# Fitting a nanobody to a bacterial DUF3850 protein

The target is a bacterial DUF3850 domain-containing protein: MIHQLKVLPDYYQAVIDRRKTFEIRKNDRDFQVGDLVILKEFDGAEFTKRNAKAQITYICDYAQSEDYVVFSIKLIEIGSGRECQNVLT

The binder starts as this nanobody: EVQLVESGGGLVQAGGSLGLSCSASGLILSKNLTGWYRQAPGKQREFVARILGSGSTKYADTVKGRFTISRDNAKNTVYLQMNSLKPEDTAVYYCSSIVFHDDQYWGQGTLVTVSS

The site includes the target's strand residues Lys6 and Val7, then Leu8 and a helical stretch from Pro9 to Tyr11. The nanobody's three binding loops, CDR1 to CDR3, gather around this segment. CDR3 also reaches target Arg25, while CDR1, CDR2 and the framework meet a target loop running from Phe42 to Glu46.

Residues are numbered sequentially along each chain, without an antibody numbering scheme. All structures and binding outcomes here are computed predictions, not measurements.

## The CDR3 loop

What happens when CDR3 takes two edits, His101 to Ser and Asp102 to Phe? The pair is predicted to be helpful, and it becomes the working design.

Before the edits, His101 lies against target Lys6, Val7, Tyr11 and Arg25 and hydrogen-bonds to the Leu8 backbone, while Asp102 forms a salt bridge with target Arg25. Afterward, Ser101 makes little contact, but Phe102 covers target Lys6, Val7, Leu8 and Phe42, and binder Phe100 picks up target Tyr11 and Lys20. An aromatic ring on this largely nonpolar patch may outweigh the lost polar bonds, though the two edits share the result.

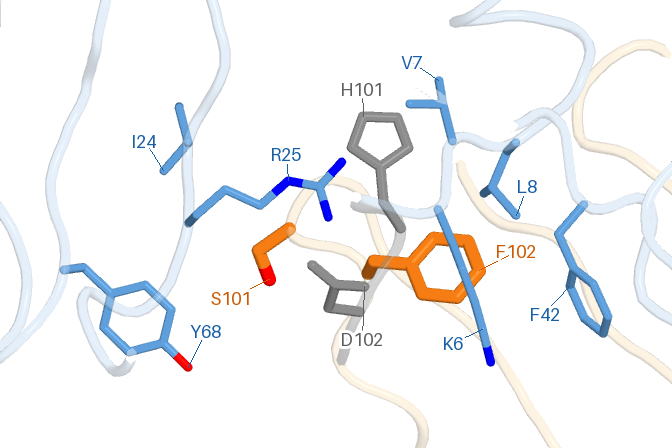
His101 to Ser and Asp102 to Phe near target Lys6, Val7, Leu8, Arg25 and Phe42, with the old binder overlaid on the new pose, old side chains gray, new ones orange and target residues blue. In every panel, a dashed line is a polar contact in that particular model; a bond that most other predictions lack is treated as absent in the text.

What about returning Ser101 to His while changing Asp103 to His? This is predicted to be very harmful. In the working design, Ser101 only brushes the target, whereas Asp103 rests on target Tyr68 and hydrogen-bonds to it. With both histidines, the nanobody cannot be placed reliably, so there are no new contacts to show which edit matters.

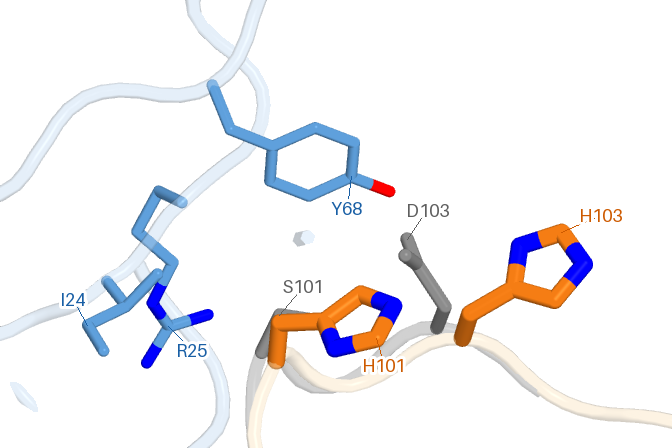
Ser101 to His and Asp103 to His, with target Ile24, Arg25 and Tyr68.

How does Asp103 to Leu fare alone? It too is predicted to be very harmful. Leucine cannot hydrogen-bond through its side chain and hardly reaches target Tyr68. Binder Ser101 and Phe102 gain contacts, but Phe100 comes away from target Tyr11, Lys20 and Phe22. The aspartate's bond may therefore help position the whole loop.

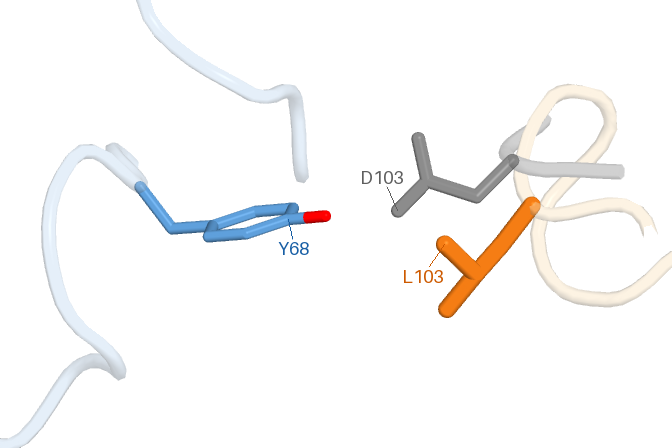
Asp103 to Leu beside target Tyr68.

## Around target Asp43

What does Leu33 to Ile do in CDR1? The edit is predicted to be severely harmful. Leu33 nestles against target Leu8, Asp43 and Gly44, and with isoleucine no dependable complex emerges. The two side chains are equal in size, but isoleucine branches closer to the backbone, which suggests that shape matters here.

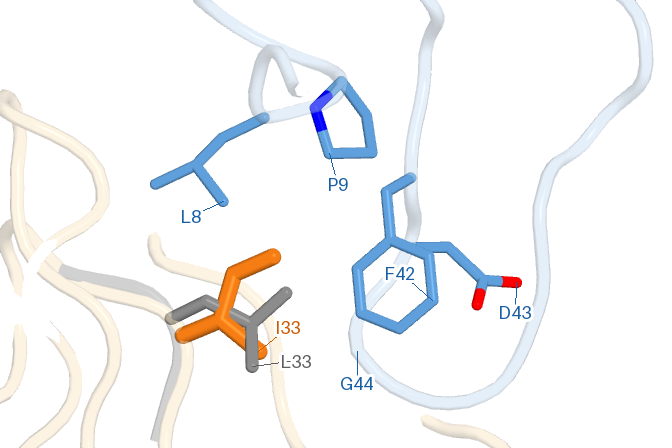
Leu33 to Ile among target Leu8, Pro9, Phe42, Asp43 and Gly44.

And Leu33 to Asp? Again the prediction is very harmful, with the binding arrangement left uncertain. Aspartate branches at the same point as leucine, but it would put a negative charge beside the target's oily Leu8 and acidic Asp43, probably a poor match for both.

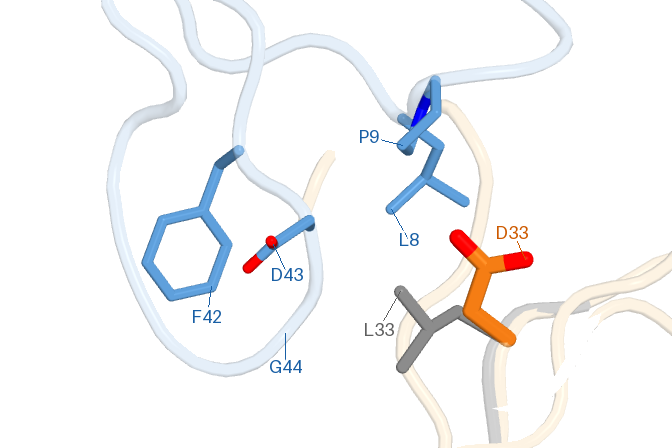
Leu33 to Asp overlaid on the earlier design's pose, near target Leu8, Asp43 and Gly44.

What if CDR2 changes Lys58 to Trp? This is predicted to be highly harmful. Lys58 lies along target Asp43 and Ala45 and forms salt bridges with Asp43 and Glu46. The tryptophan design yields no trustworthy placement, plausibly because a bulky, neutral ring cannot pair with those acids.

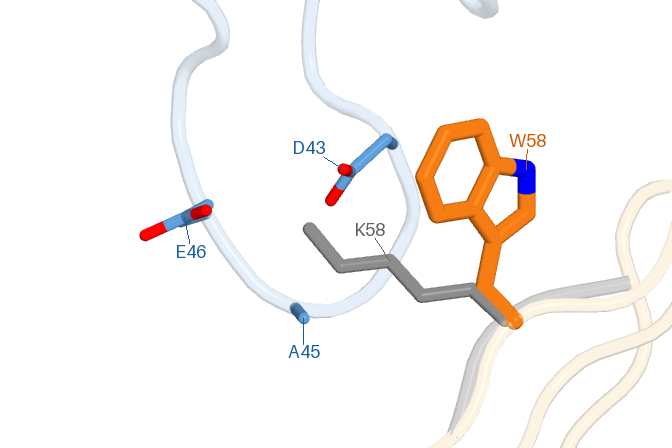
Lys58 to Trp overlaid on the earlier design's pose, with target Asp43, Ala45 and Glu46.

## The target helix and nearby strands

How do Leu52 to Val in CDR2 and Phe102 to Ile in CDR3 work together? They are predicted to be very harmful. Val52 keeps leucine's contact with target Pro9, but Ile102 leaves the patch around target Leu8 for Arg25 and Tyr68. Binder Ser101 takes up target Val7 and the Leu8 backbone, while Phe100 loses target Lys20, Phe22 and Ile24. The visible disruption is in CDR3, although this design does not separate the edits.

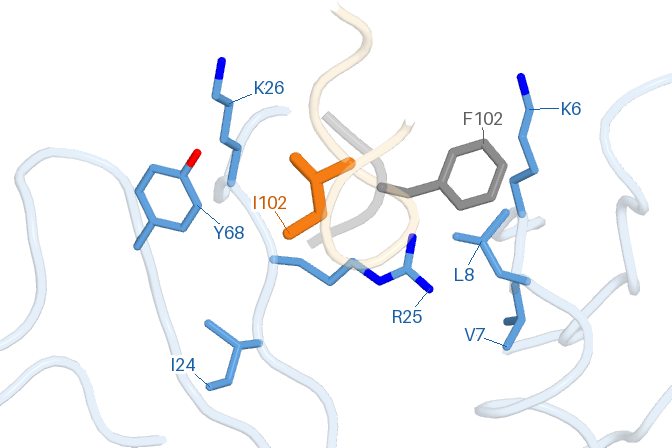
Phe102 to Ile, with target Lys6, Val7, Leu8, Arg25 and Tyr68.

What comes of Leu33 to His in CDR1 with Ser54 to Asn in CDR2? The combination is predicted to be very harmful. It alters both the leucine against target Leu8 and a serine that hydrogen-bonds to target Asp10, and the resulting complex is too uncertain to read. The earlier designs make position 33 a suspect, without clearing Asn54.

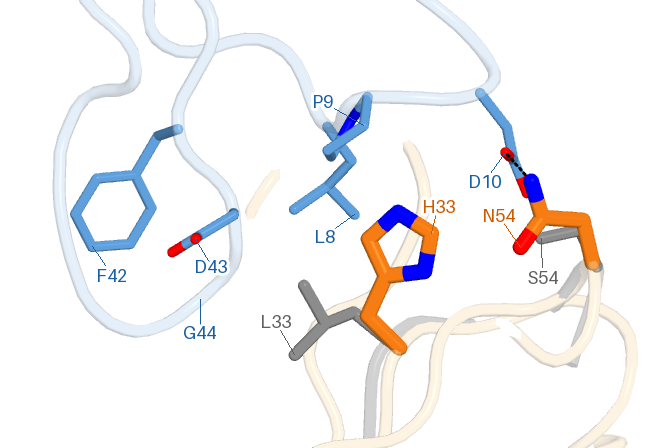
Leu33 to His and Ser54 to Asn, with target Leu8, Asp10, Asp43 and Gly44.

What about Leu52 to Met in CDR2 with Phe100 to Tyr in CDR3? This pair is predicted to be harmful. Met52 still meets target Pro9. Phe100 spans target Tyr11, Lys20, Phe22 and Ile24, but Tyr100 retains only Tyr11. Binder Phe102 also trades target Lys6 and Phe42 for Arg25. The added hydroxyl may shift CDR3, though methionine could contribute to the outcome.

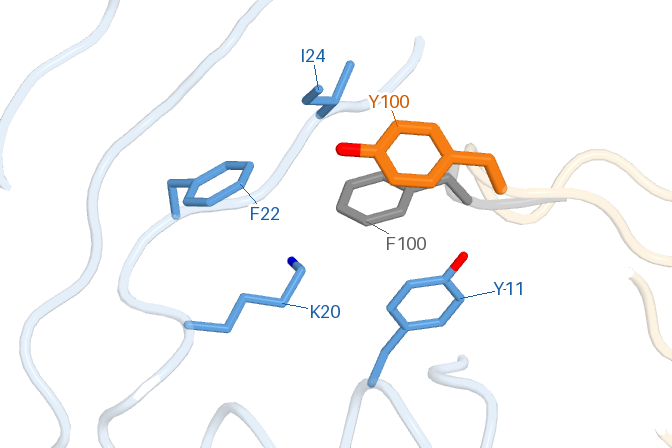
Phe100 to Tyr, with target Tyr11, Lys20, Phe22 and Ile24.

What does Phe102 to Gln do by itself? The predicted effect is harmful. The polar glutamine gives up target Lys6, Val7, Leu8 and Phe42 and merely grazes Arg25, Lys26 and Tyr68. Since nonpolar isoleucine also leaves this patch, the broad, flat ring seems to be what suits it.

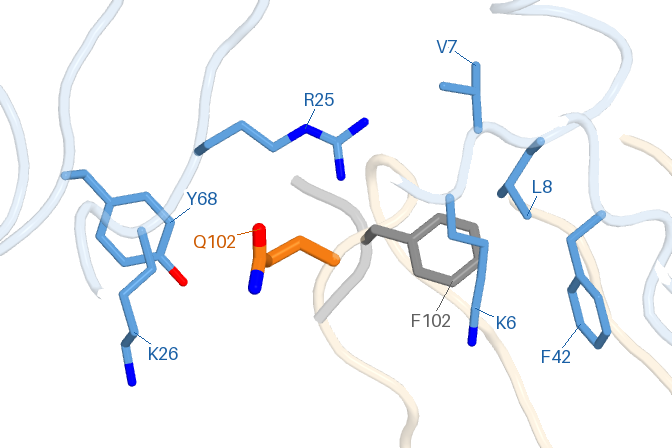
Phe102 to Gln, with target Lys6, Val7, Leu8, Arg25, Phe42 and Tyr68.

How does Val99 to Thr, earlier in CDR3, turn out? It is predicted to be very helpful, and Thr99 joins the working design. Both side chains only skim target Leu8, and the one other change is that binder Lys58 loses touch with target Ala45. Threonine swaps a methyl group for a hydroxyl while keeping a similar shape, but the contacts do not explain the gain.

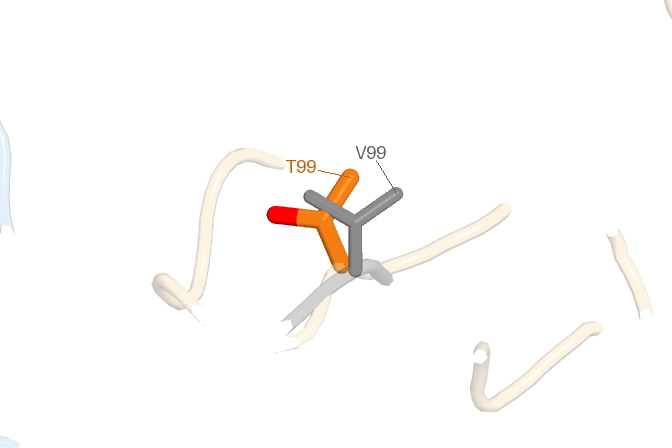
Val99 to Thr, with no target residue close enough to draw.

Back in CDR2, what follows from Leu52 to Asn? The edit is predicted to be harmful. Leu52 now sits against target Pro9 and Asp10, whereas asparagine makes only glancing contact with Asp10. Binder Lys58 regains target Ala45, but Ser54 loses its hydrogen bonds to target Asp10. Nonpolar contact with the proline, which valine and methionine both preserve, may hold CDR2 against the helix.

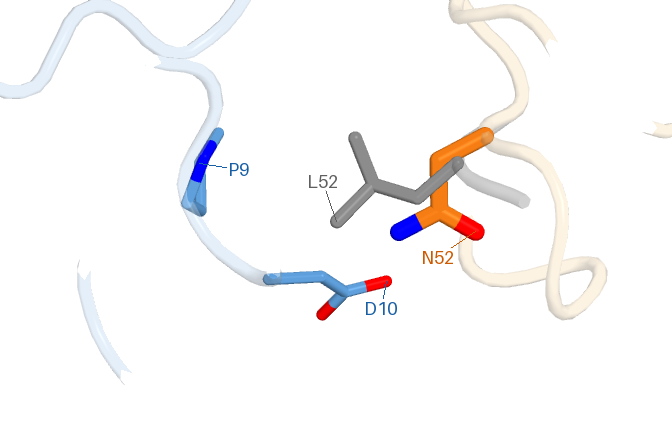
Leu52 to Asn beside target Pro9 and Asp10.

## Charged parts of the site

What if CDR2 takes both Gly53 to Arg and Lys58 to Pro? Together they are predicted to be very harmful. Position 53 exchanges a faint contact with target Asp10 for one with Tyr11. Pro58 has no lasting contact, so the salt bridges to target Asp43 and Glu46 disappear, and binder Leu33 and Phe47 lose target Gly44. The missing charge at 58 would fit the tryptophan result, but removing glycine or adding proline could also strain the backbone.

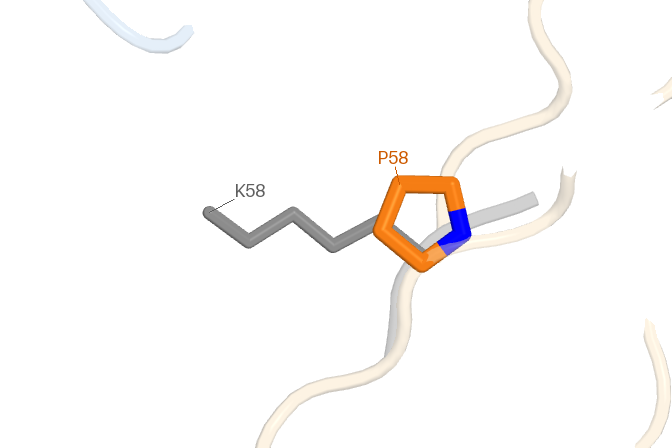
Lys58 to Pro, with the old binder overlaid on the new pose and no target residue close enough to draw.

What happens with Phe100 to Glu in CDR3? This is predicted to be helpful, and the working design keeps it. Glutamate lets go of target Phe22 and Ile24 but stays against Tyr11 and Lys20, adding a salt bridge to that lysine. Next door, binder Ser101 gains a hydrogen bond to the target's Ile24 backbone. These polar bonds appear to more than repay the ring's lost contacts, and glutamate offers a charge that tyrosine lacks.

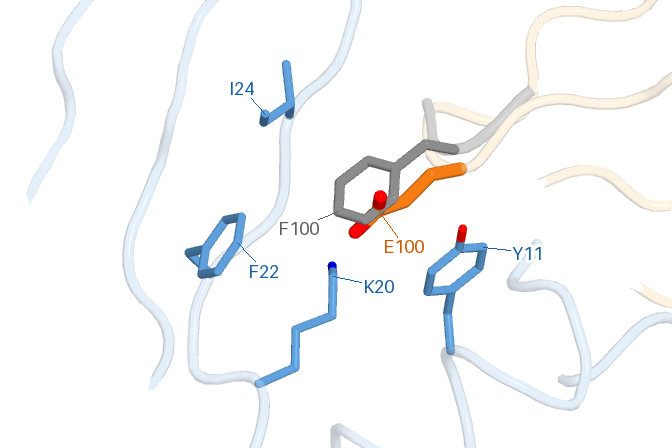
Phe100 to Glu, with target Tyr11, Lys20, Phe22 and Ile24.

What is the effect of Ser54 to Gly in CDR2? It is predicted to be harmless, with no real gain, so serine stays. The side-chain hydrogen bond to target Asp10 goes while the one from the binder's backbone remains, suggesting that the hydroxyl is dispensable.

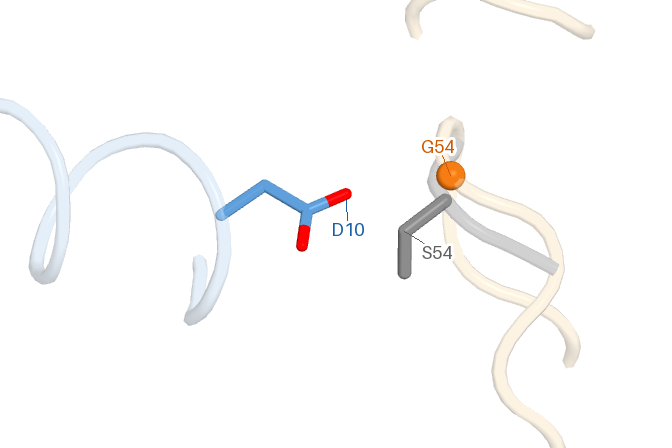
Ser54 to Gly beside target Asp10.

And Ser54 to Thr? This is also predicted to be harmless, and the working design is unchanged. Threonine keeps both kinds of hydrogen bond to target Asp10 and presses against it as well, to no evident benefit. Serine, glycine and threonine all share the backbone bond, which may be the part that counts.

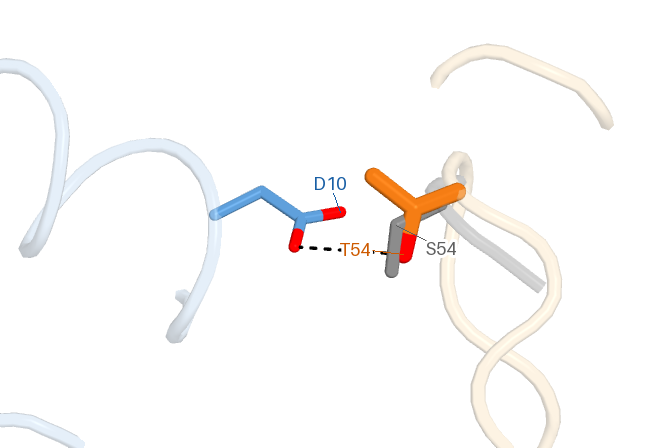
Ser54 to Thr beside target Asp10.

## The whole interface

The best design carries Val99 to Thr, Phe100 to Glu, His101 to Ser and Asp102 to Phe, all in CDR3. It is predicted to be a large improvement on the start, with a confidently modelled interface.

Its sequence is: EVQLVESGGGLVQAGGSLGLSCSASGLILSKNLTGWYRQAPGKQREFVARILGSGSTKYADTVKGRFTISRDNAKNTVYLQMNSLKPEDTAVYYCSSITESFDQYWGQGTLVTVSS

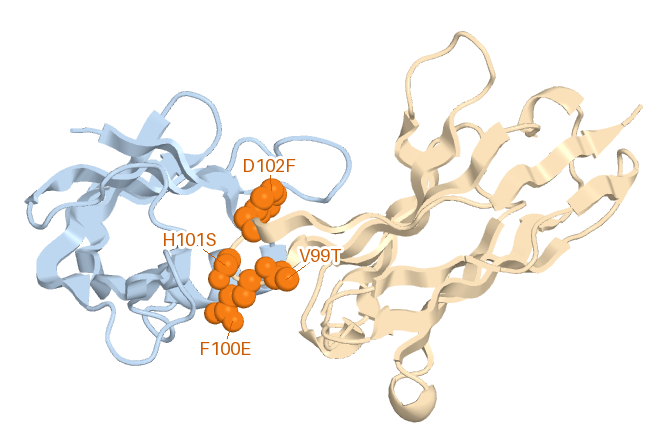
The final complex, with the target pale blue, the binder pale orange and side chains that differ from the start as orange spheres.

Against this target, the predictions favor a nonpolar center bordered by matched polar groups. Binder Leu33, Ile98 and an aromatic Phe102 surround target Leu8, while Leu52 covers target Pro9. Around them, a positive Lys58 pairs with target Asp43 and Glu46, a negative Glu100 pairs with target Lys20, and Asp103 hydrogen-bonds to target Tyr68. Binder Ser101 bonds to the target's backbone, as do the unedited Tyr37 and Arg50. Threonine is favored at 99 for reasons the contacts leave open, and position 54 accepts serine, glycine or threonine.

The predictions argue against replacing Leu33, even with isoleucine, and against removing the charge at 58. They also disfavor a polar amide at 52, a leucine at 103, and giving up the ring at 102.